# Mutating a nanobody against a clostridial BadM/Rrf2 regulator

The surface this nanobody covers, on a BadM/Rrf2-family transcriptional regulator from Clostridia, runs from a lysine-rich loop at the end of a helix across short strands and their adjoining loops. All structures and binding effects described here are computational predictions, not experimental findings.

Target sequence: MRLTQASDYALRIVLHLSKKKGVVVEADTISEEEKIPKRFLLKICRDLIKAGIIESARGKNGGYVLAKNPEDITMKDVILAVEGTLALNRCQIDPSACSKRATGYCAVHKAFSSVMEIVAKEFEKYNFAELAKMDGN

Starting nanobody: QVQLVESGGGLVQPGGSLRLSCAASGSISSLKTVGWYRQAPGEQRESVASMLSDGSTNYADSVKGRFTISRDNAKNTVALQMNSLKPEDTAVYYCHALERRRNYVEQYWGQGTQVTVSS

Co-folded model of the target and the binder:
């Protein structure tokens, strides 16, 4: 699994906006409060917009707002928006990188696929309405 | 295009109540969000209350339990009931709305109404 700092920041951004659903939050405010470098924040927000998770509001007092209700956004959705995939090894990302070149029949590949399915299912269990309620104690 | 006009501001003593109203020129039922912001002199504009199209609401911590947002889709109005007012609530209050466009969200602002809470 390739979870980067982009996933950590993306989860913070979406959680921040989920606590203020329906409210436009300026990029500088998110950057300062969530301690995310602004250039990285802007890059991640483009990915989240492309995935339909957040929307941009233009003009003075512009920024970002959730595109969906927090209960309709899962951790899996956010992670996939910025990472693209939840693959555990090179064989799952690029079958040509498998030394046996038999990813369909490789026992190790099948084991990783099973583990990845479990991990993906676990991320689907957490929506941002629940995460917003949990955050604050 | 949506035009927003606020009314109901004024001077009130601490502990008093005011009801702000915002008339919209277009249907508010199709808007993503309607709400209220305020700005005190020398302060940044802050969200006070908002209501999404499904009726769910969001309030600033400083006003929870004292302020109530409501809307009347038939009359295209949004209201803010402000109870137990404090001097800290003194500000210009702005009606605000969000409209979803194809590639972005459009914002609309009223011109503001002054609320002054003084002993």
């Amino acid at each position: 699994m390739r979870l980067t700092q982009a996933s950590d920041y993306a989860l913070r951004i979406v959680l921040h906006l989920s606590k203020k659903k329906g409210v436009v939050v300026e990029a500088d405010t998110i950057s300062e409060e969530e301690k995310i470098p602004k250039r990285f924040l802007l890059k991640i927000c483009r990915d989240l917009i492309k995935a339909g998770i957040i929307e941009s509001a233009r003009g003075k007092n512009g920024g970002y707002v959730l595109a969906k209700n927090p209960e309709d956004i899962t951790m899996k959705d956010v992670i996939l928006a910025v990472e693209g995939t939840l693959a555990l090894n090179r064989c799952q990302i690029d079958p040509s990188a498998c030394s046996k070149r038999a990813t369909g029949y490789c026992a190790v590949h099948k084991a990783f696929s099973s583990v990845m399915e479990i991990v993906a299912k676990e991320f689907e269990k957490y929506n941002f309405a629940e995460l917003a309620k949990m955050d604050g104690n | 295009q949506v035009q927003l006009v606020e009314s109901g501001g004024g001077l009130v003593q601490p502990g008093g109540s005011l009801r702000l109203s915002c008339a919209a020129s277009g249907s508010i039922s199709s808007l993503k969000t309607v709400g209220w912001y305020r700005q005190a002199p020398g302060e940044q504009r802050e969200s006070v209350a908002s209501m999404l199209s499904d009726g769910s609401t969001n309030y600033a911590d400083s006003v929870k339990g004292r302020f109530t947002i409501s809307r009347d889709n038939a009359k295209n109005t949004v209201a803010l009931q402000m109870n137990s007012l404090k001097p800290e609530d003194t500000a210009v209050y702005y009606c605000h709305a969000l409209e979803r466009r194809r590639n972005y969200v459009e914002q609309y602002w009223g011109q503001g109404t002054q609320v002054t809470v003084s002993s």

Numbering is sequential along each chain and follows no antibody scheme. Residues are the binder's unless labelled as the target's. At the outset, CDR1 and CDR2 lie by the target's Lys21–Gly22 loop, CDR1 also reaches target Glu55, Val65 and Leu66, and CDR3 runs along target Glu55–Arg58. Each mutant is built on and compared with the template, the best design so far.

## Mutant 1

The mutations are Asn58→Tyr in CDR2, and Arg100→Phe and Val105→Leu in CDR3. Asn58 grazes the target's lysine loop, Arg100 salt-bridges target Glu55 and hydrogen-bonds to the target Ala67 backbone, and Val105 rests on target Glu55 and Ala57.

This variant is predicted to bind worse and is dropped. Tyr58 gains contact with the loop and Leu105 keeps the valine's contacts, but Phe100 makes neither of the arginine's polar bonds. That loss is a plausible cause, though it is not isolated.

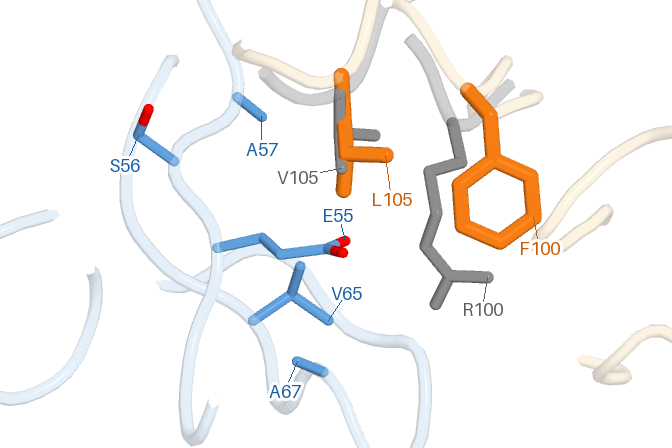
Val105→Leu and Arg100→Phe near target Glu55, Ala57 and Ala67, with old side chains gray, new ones orange and target residues blue. Only one of the repeated predictions is pictured each time, with dashes for its possible hydrogen bonds; the text goes by what most predictions agree on, which may be fewer bonds.

## Mutant 2

Lys32→Thr in CDR1 comes with Leu52→Val in CDR2 and Tyr104→Arg in CDR3. Lys32 pairs with target Glu55 and contacts target Val65 and Leu66. Leu52 lies against target Lys21, and Tyr104 lies against and hydrogen-bonds to target Arg58.

The binder carrying these mutations underperforms the template in predicted binding. Val52 still meets target Lys21, but Thr32 has no lasting contact and Arg104 brings a positive charge close to target Arg58. Lost contact and repulsion may both contribute.

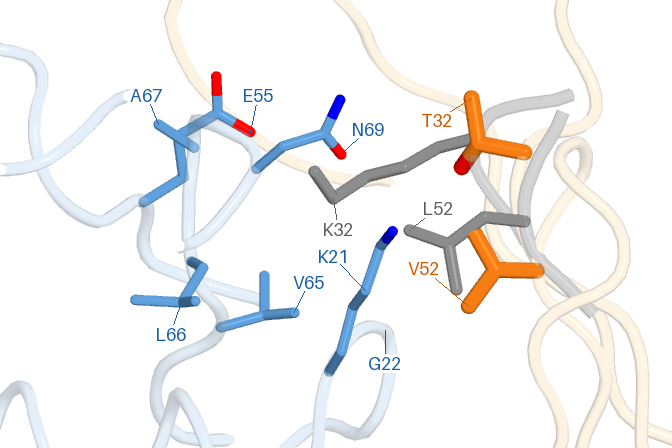
Leu52→Val and Lys32→Thr near target Lys21, Glu55, Val65 and Leu66.

## Mutant 3

Tyr104→Glu alone replaces the ring beside target Arg58 with an acid.

If this mutation is made, binding is likely to be poorer. Glu104 keeps contact with target Arg58 and forms a salt bridge to it, so the contacts do not explain the decline. One possibility is that the ion pair fails to repay the cost of stripping water from both charges.

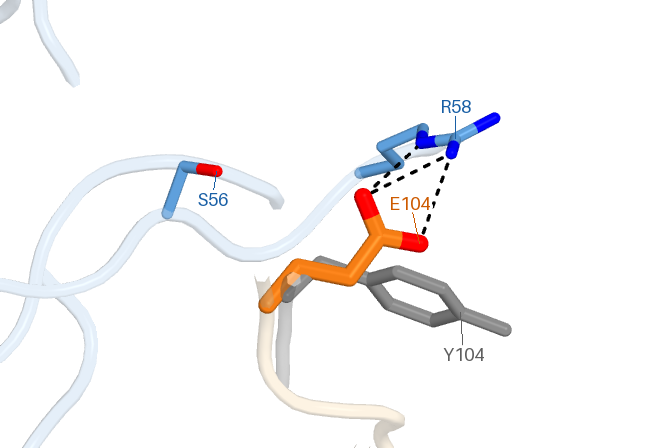
Tyr104→Glu beside target Ser56 and Arg58.

## Mutant 4

Ser29→Ala, Lys32→Phe and Thr33→Val all fall in CDR1. Ser29 has no stable target contact, Lys32 bridges to target Glu55 and contacts target Val65 and Leu66, and Thr33 sits against target Gly22.

The mutations leave the nanobody a stronger predicted binder, and this becomes the template. Phe32 gives up the salt bridge and settles on target Val65 and Ala67, Val33 stays on target Gly22, and Ala29 makes no lasting contact. Ser50 and Ser56 gain hydrogen bonds to the target's Lys21 backbone and Asn69, respectively. Nonpolar side chains may suit these small nonpolar target residues, but no single mutation can take the credit.

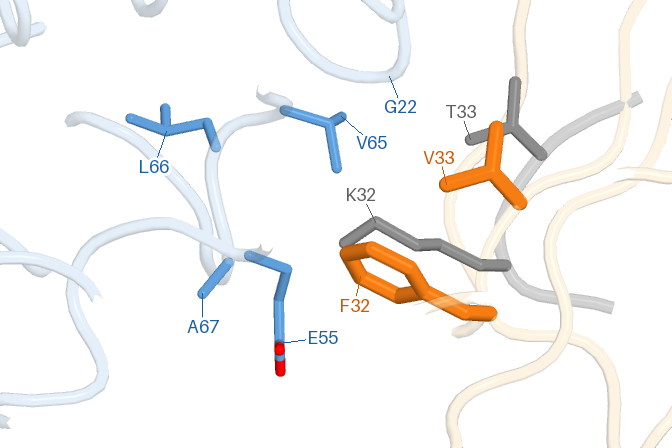
Lys32→Phe and Thr33→Val near target Gly22, Glu55, Val65 and Ala67.

## Mutant 5

Leu52→Gly, Arg100→Thr and Val105→Thr alter the residues touching target Lys21, target Glu55 and Ala67, and the target's Glu55–Arg58 stretch, respectively.

The predicted grip loosens sharply. The mutant cannot be placed reliably on the target, so its contacts are unknown. Removing a hydrophobic side chain and a salt bridge together may undermine both CDR2 and CDR3.

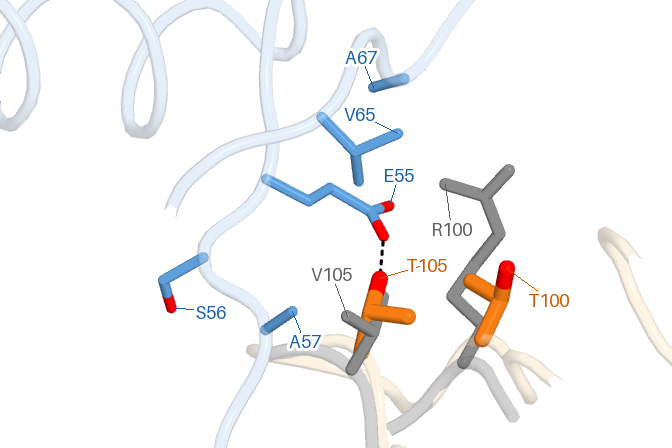
Val105→Thr and Arg100→Thr with target Glu55, Ser56, Ala57 and Ala67.

## Mutant 6

Val33→Met, Ser56→Tyr and Asn103→Gln change CDR1, CDR2 and CDR3 in turn. Val33 contacts target Gly22, Ser56 hydrogen-bonds to target Asn69, and Asn103 only brushes target Ser56.

With these mutations, the modelled binder appears to hold less tightly. Met33 and Gln103 behave like their predecessors, while Tyr56 trades the hydrogen bond for contact with target Asn69 and Pro70. Leu52 moves from target Lys21 to target Lys68, and Asp54 nears the like-charged target Asp72. Added bulk may be displacing CDR2.

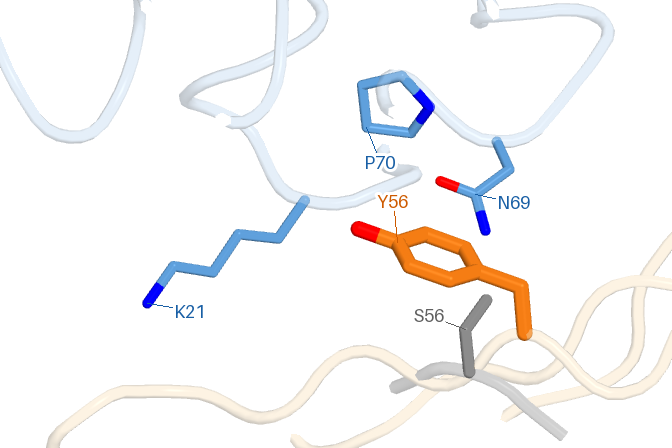
Ser56→Tyr near target Lys21, Asn69 and Pro70.

## Mutant 7

Asn58→Asp changes a CDR2 amide that lies against target Lys20 and Lys21.

This variant is predicted to bind better and is kept as the template. Asp58 retains those contacts and hydrogen-bonds to the target Lys21 backbone. The Tyr59 backbone and framework Asp61 now engage target Lys20, through a hydrogen bond and a salt bridge. An acid is a reasonable partner for this basic loop, though the gain need not come from charge itself.

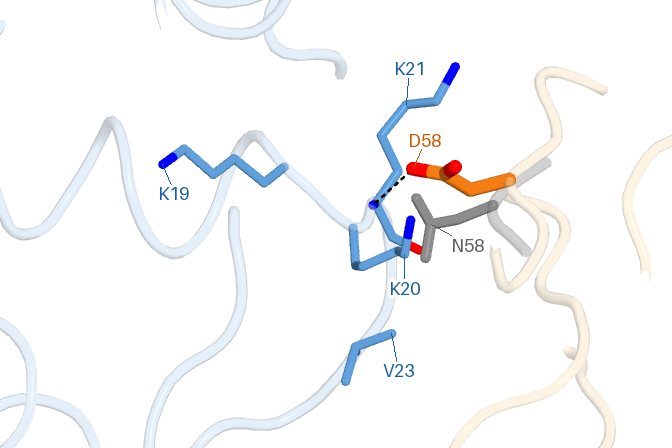
Asn58→Asp beside target Lys19, Lys20, Lys21 and Val23.

## Mutant 8

Asp58→Gly removes the side chain lying against target Lys20 and Lys21.

The binder carrying it roughly matches the template in predicted binding, and Asp58 is retained. Gly58 scarcely reaches target Lys21, and Tyr59 and Asp61 release target Lys20, while Ser50 regains contact with target Gly22. Neither the acid nor the links to target Lys20 seem essential, and the contacts leave unclear why glycine does as well.

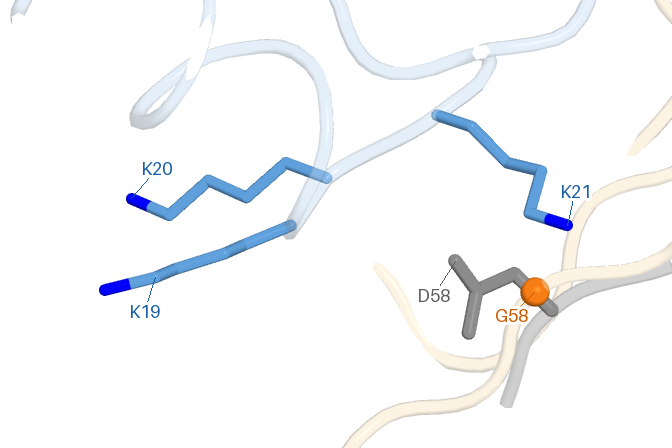
Asp58→Gly beside target Lys19, Lys20 and Lys21.

## Mutant 9

Leu52→Phe comes with Leu98→Phe and Arg100→Thr in CDR3. Leu52 touches target Lys21, Leu98 nestles against target Val24 and Val65, and Arg100 bonds to target Glu55 and Ala67.

If these mutations are made, binding is likely to be far poorer. No dependable binding arrangement emerges. The rings may crowd spaces that fit leucine, and threonine cannot supply the arginine's salt bridge, but these effects cannot be separated.

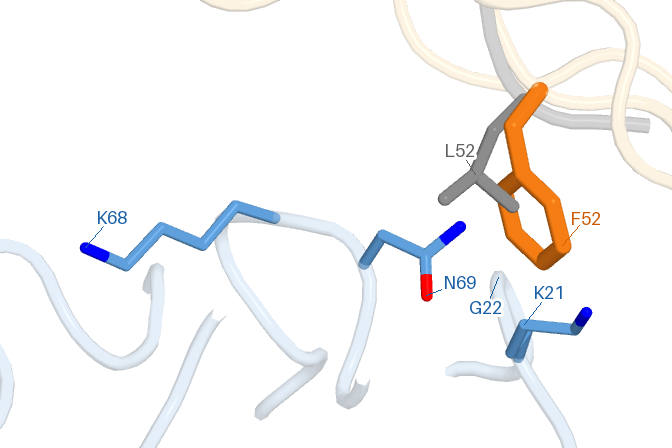
Leu52→Phe, laid onto the earlier design's pose, near target Lys21, Gly22, Lys68 and Asn69.

## Mutant 10

Gln107→Phe replaces a CDR3 residue that touches target Ala57 and hydrogen-bonds to the target Asn61 backbone.

The mutation leaves the nanobody a much weaker predicted binder. Phe107 contacts target Val24, Ala57 and Asn61, but cannot make the hydrogen bond. Covering a polar backbone group without giving it a partner may cost more than the extra nonpolar contact returns.

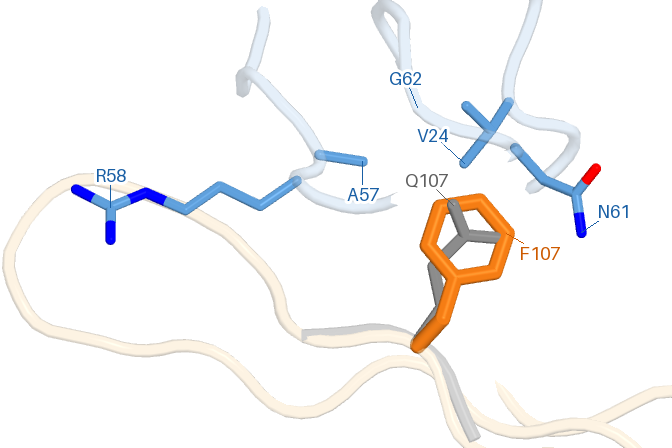
Gln107→Phe among target Val24, Ala57, Arg58 and Asn61.

## Mutant 11

The mutations are Leu52→His, Asp58→Tyr and Val105→Glu. Leu52 and Asp58 contact the target's lysine loop. Val105 rests on target Glu55 and Ala57 and pairs backbone to backbone with target Ser56.

The modelled grip loosens greatly. His52 still touches target Lys21, while Tyr58 shifts to target Lys20 and Val23 without the aspartate's hydrogen bond. Glu105 keeps the backbone pairing but loses contact with target Glu55, possibly through repulsion. Any of the three could contribute.

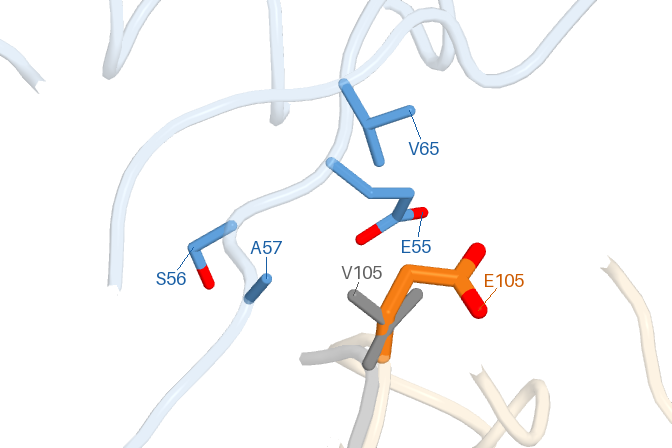
Val105→Glu near target Glu55, Ser56, Ala57 and Val65.

## Mutant 12

Leu52→Trp, Arg100→Tyr and Tyr104→Pro replace residues that contact target Lys21, Glu55 and Arg58, respectively.

With these mutations, the binder is predicted to hold far less tightly, and its position on the target is uncertain. Tryptophan may be too large, tyrosine lacks the arginine's charge, and proline may distort CDR3 next to its backbone pairing. No contacts are available to distinguish these explanations.

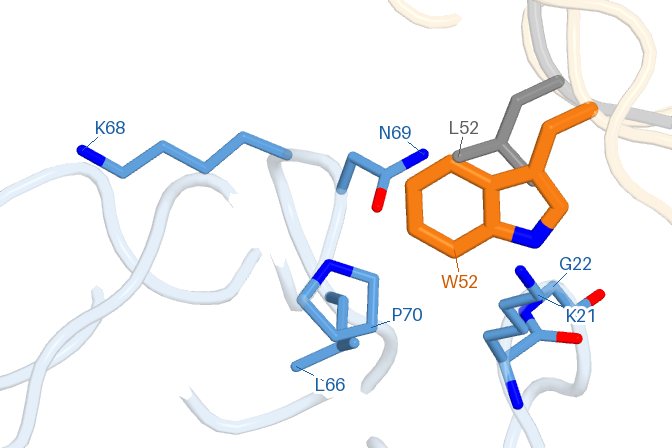
Leu52→Trp near target Lys21, Gly22, Lys68 and Asn69.

## Mutant 13

Tyr104→Gly removes the ring that rests on target Arg58.

This variant brings no predicted gain or loss, and the template stands. Gly104 only skims target Glu55 and Ser56, while Leu52 picks up contact with target Asn69. The ring seems dispensable. The earlier decline with glutamate therefore more likely reflects a cost of the acid than the absence of tyrosine, although that template differed.

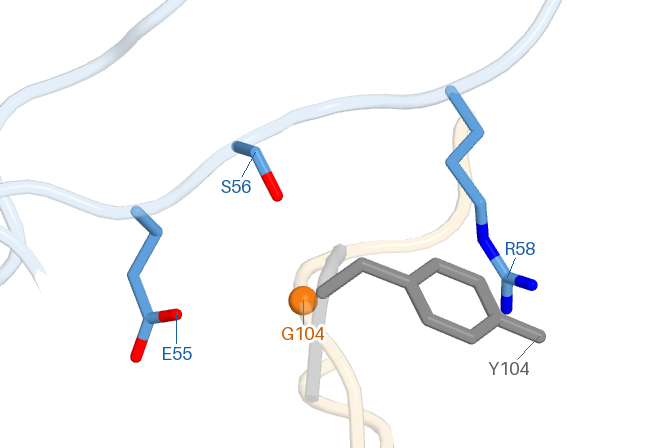
Tyr104→Gly near target Glu55, Ser56 and Arg58.

## Mutant 14

Ser50→Asn, Ser56→Trp and Thr57→Glu all fall in CDR2. Ser50 and the Thr57 backbone hydrogen-bond to target Lys21, and Ser56 to target Asn69.

The binder carrying them falls short of the template in predicted binding. Asn50 keeps its hydrogen bond, but Trp56 lies on target Lys21 and Glu57 has no persistent contact. Leu52 loses target Lys21, and Asp54 loses its bond to target Asn69. As in mutant 6, a large ring at position 56 accompanies displacement of Leu52, suggesting crowding.

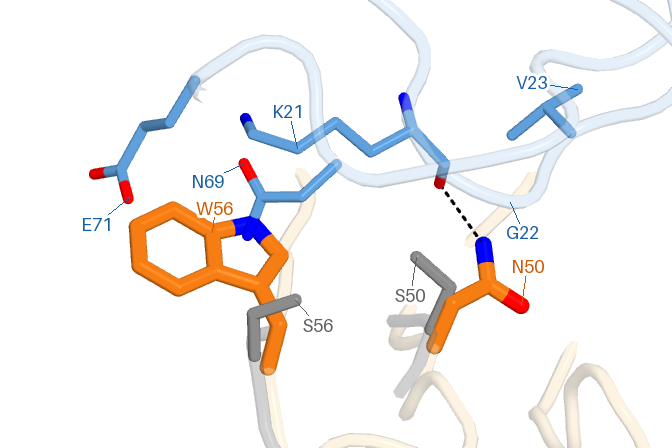
Ser50→Asn and Ser56→Trp near target Lys21, Gly22, Val23 and Asn69.

## Mutant 15

Leu52→Gly, now on its own, removes the side chain lying against target Lys21.

If it is made, binding is likely to be much poorer. Gly52 makes no lasting contact, and Asp58, Tyr59 and Asp61 lose their polar links to the target's lysine loop. Mutant 8 tolerates losing those links, so the leucine itself probably matters, by covering the lysine's hydrocarbon stem or steadying CDR2.

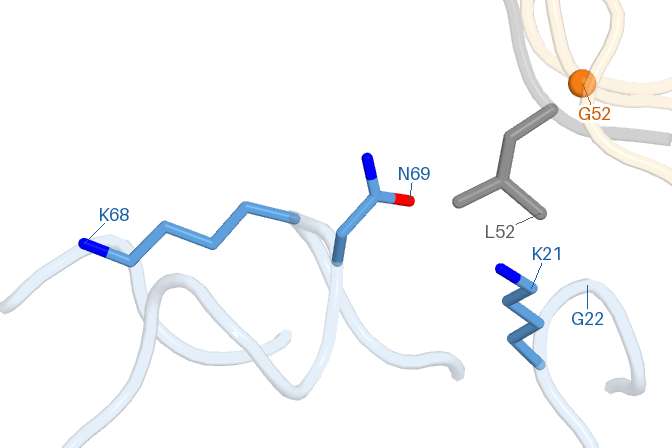
Leu52→Gly near target Lys21, Gly22, Lys68 and Asn69.

## Mutant 16

The mutations are Phe32→Tyr, Asp58→Ser and Arg100→Tyr. Phe32 rests on target Ala67, Asp58 contacts target Lys20 and Lys21, and Arg100 bonds to target Glu55 and Ala67.

They leave the nanobody a far weaker predicted binder. Tyr32 adds a hydrogen bond to the target Leu66 backbone, while Ser58 keeps only its contact with target Lys21. Tyr100 still touches target Glu55 and bonds to target Ala67, but has no salt bridge. Since position 58 tolerates glycine, the missing charge at position 100 is a leading suspect, though unproven.

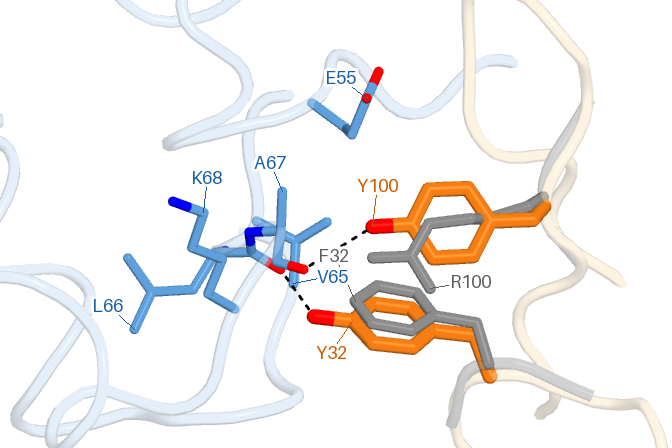
Phe32→Tyr and Arg100→Tyr near target Glu55, Val65, Leu66 and Ala67.

## Mutant 17

Leu52→Phe, Ser56→Asp and Asp58→Asn change CDR2. Leu52 touches target Lys21, Ser56 bonds to target Asn69, and Asp58 contacts target Lys20 and Lys21.

The predicted grip slackens severely. Phe52 moves to target Gly22, which Val33 no longer touches, and Ser50 and Asp54 lose hydrogen bonds. Asp56 keeps the bond to target Asn69 and adds a salt bridge to target Lys21, while Asn58 touches only that lysine. Reversing the gain of mutant 7 probably contributes, and the ring may disrupt the fit further.

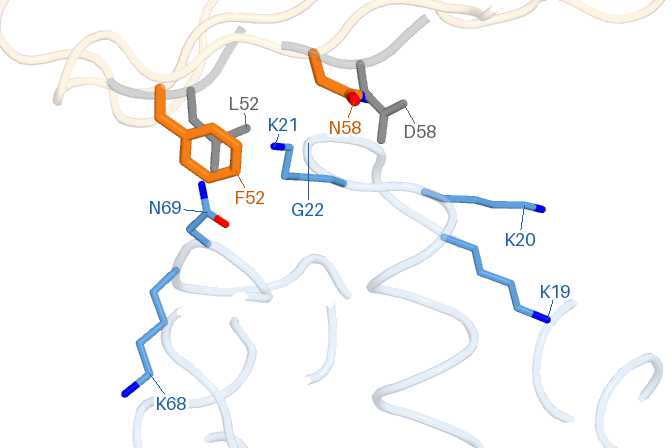
Asp58→Asn and Leu52→Phe near target Lys20, Lys21, Gly22 and Asn69.

## The resulting design

The best design is mutant 7, carrying Ser29→Ala, Lys32→Phe, Thr33→Val and Asn58→Asp. It is predicted to bind better than the starting nanobody, with a confidently modelled interface.

Final sequence: QVQLVESGGGLVQPGGSLRLSCAASGSIASLFVVGWYRQAPGEQRESVASMLSDGSTDYADSVKGRFTISRDNAKNTVALQMNSLKPEDTAVYYCHALERRRNYVEQYWGQGTQVTVSS

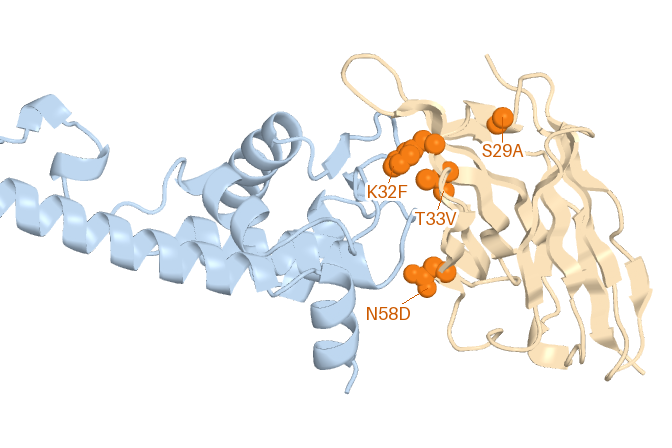
The whole final complex, with the target pale blue, the binder pale orange and side chains that differ from the start as orange spheres.

## What this target wants from a binder

The clearest predicted preferences are for leucine at position 52, against target Lys21, and glutamine at 107, hydrogen-bonding to the target Asn61 backbone. A single substitution at either is very costly. The predictions also favor arginine at 100, opposite target Glu55: every mutant lacking it fares worse, though each carries other mutations.

In CDR1, the predictions favor Phe32 and Val33 against target Ala67 and Gly22, tested only as a group with Ala29. The best design also keeps aliphatic Leu98 and Val105 on the target's Val24, Val65 and Ala57, and small polar Ser50 and Ser56 bonding to the target's Lys21 backbone and Asn69. Position 58 favors aspartate over asparagine, with glycine about equal to aspartate, and position 104 accepts tyrosine or glycine.

The predictions argue against glycine at 52, phenylalanine at 107 and glutamate at 104. Less directly, they disfavor rings at 52 and 56, arginine at 104 and glutamate at 105. On this surface, an added salt bridge or broader contact is not enough to expect tighter binding.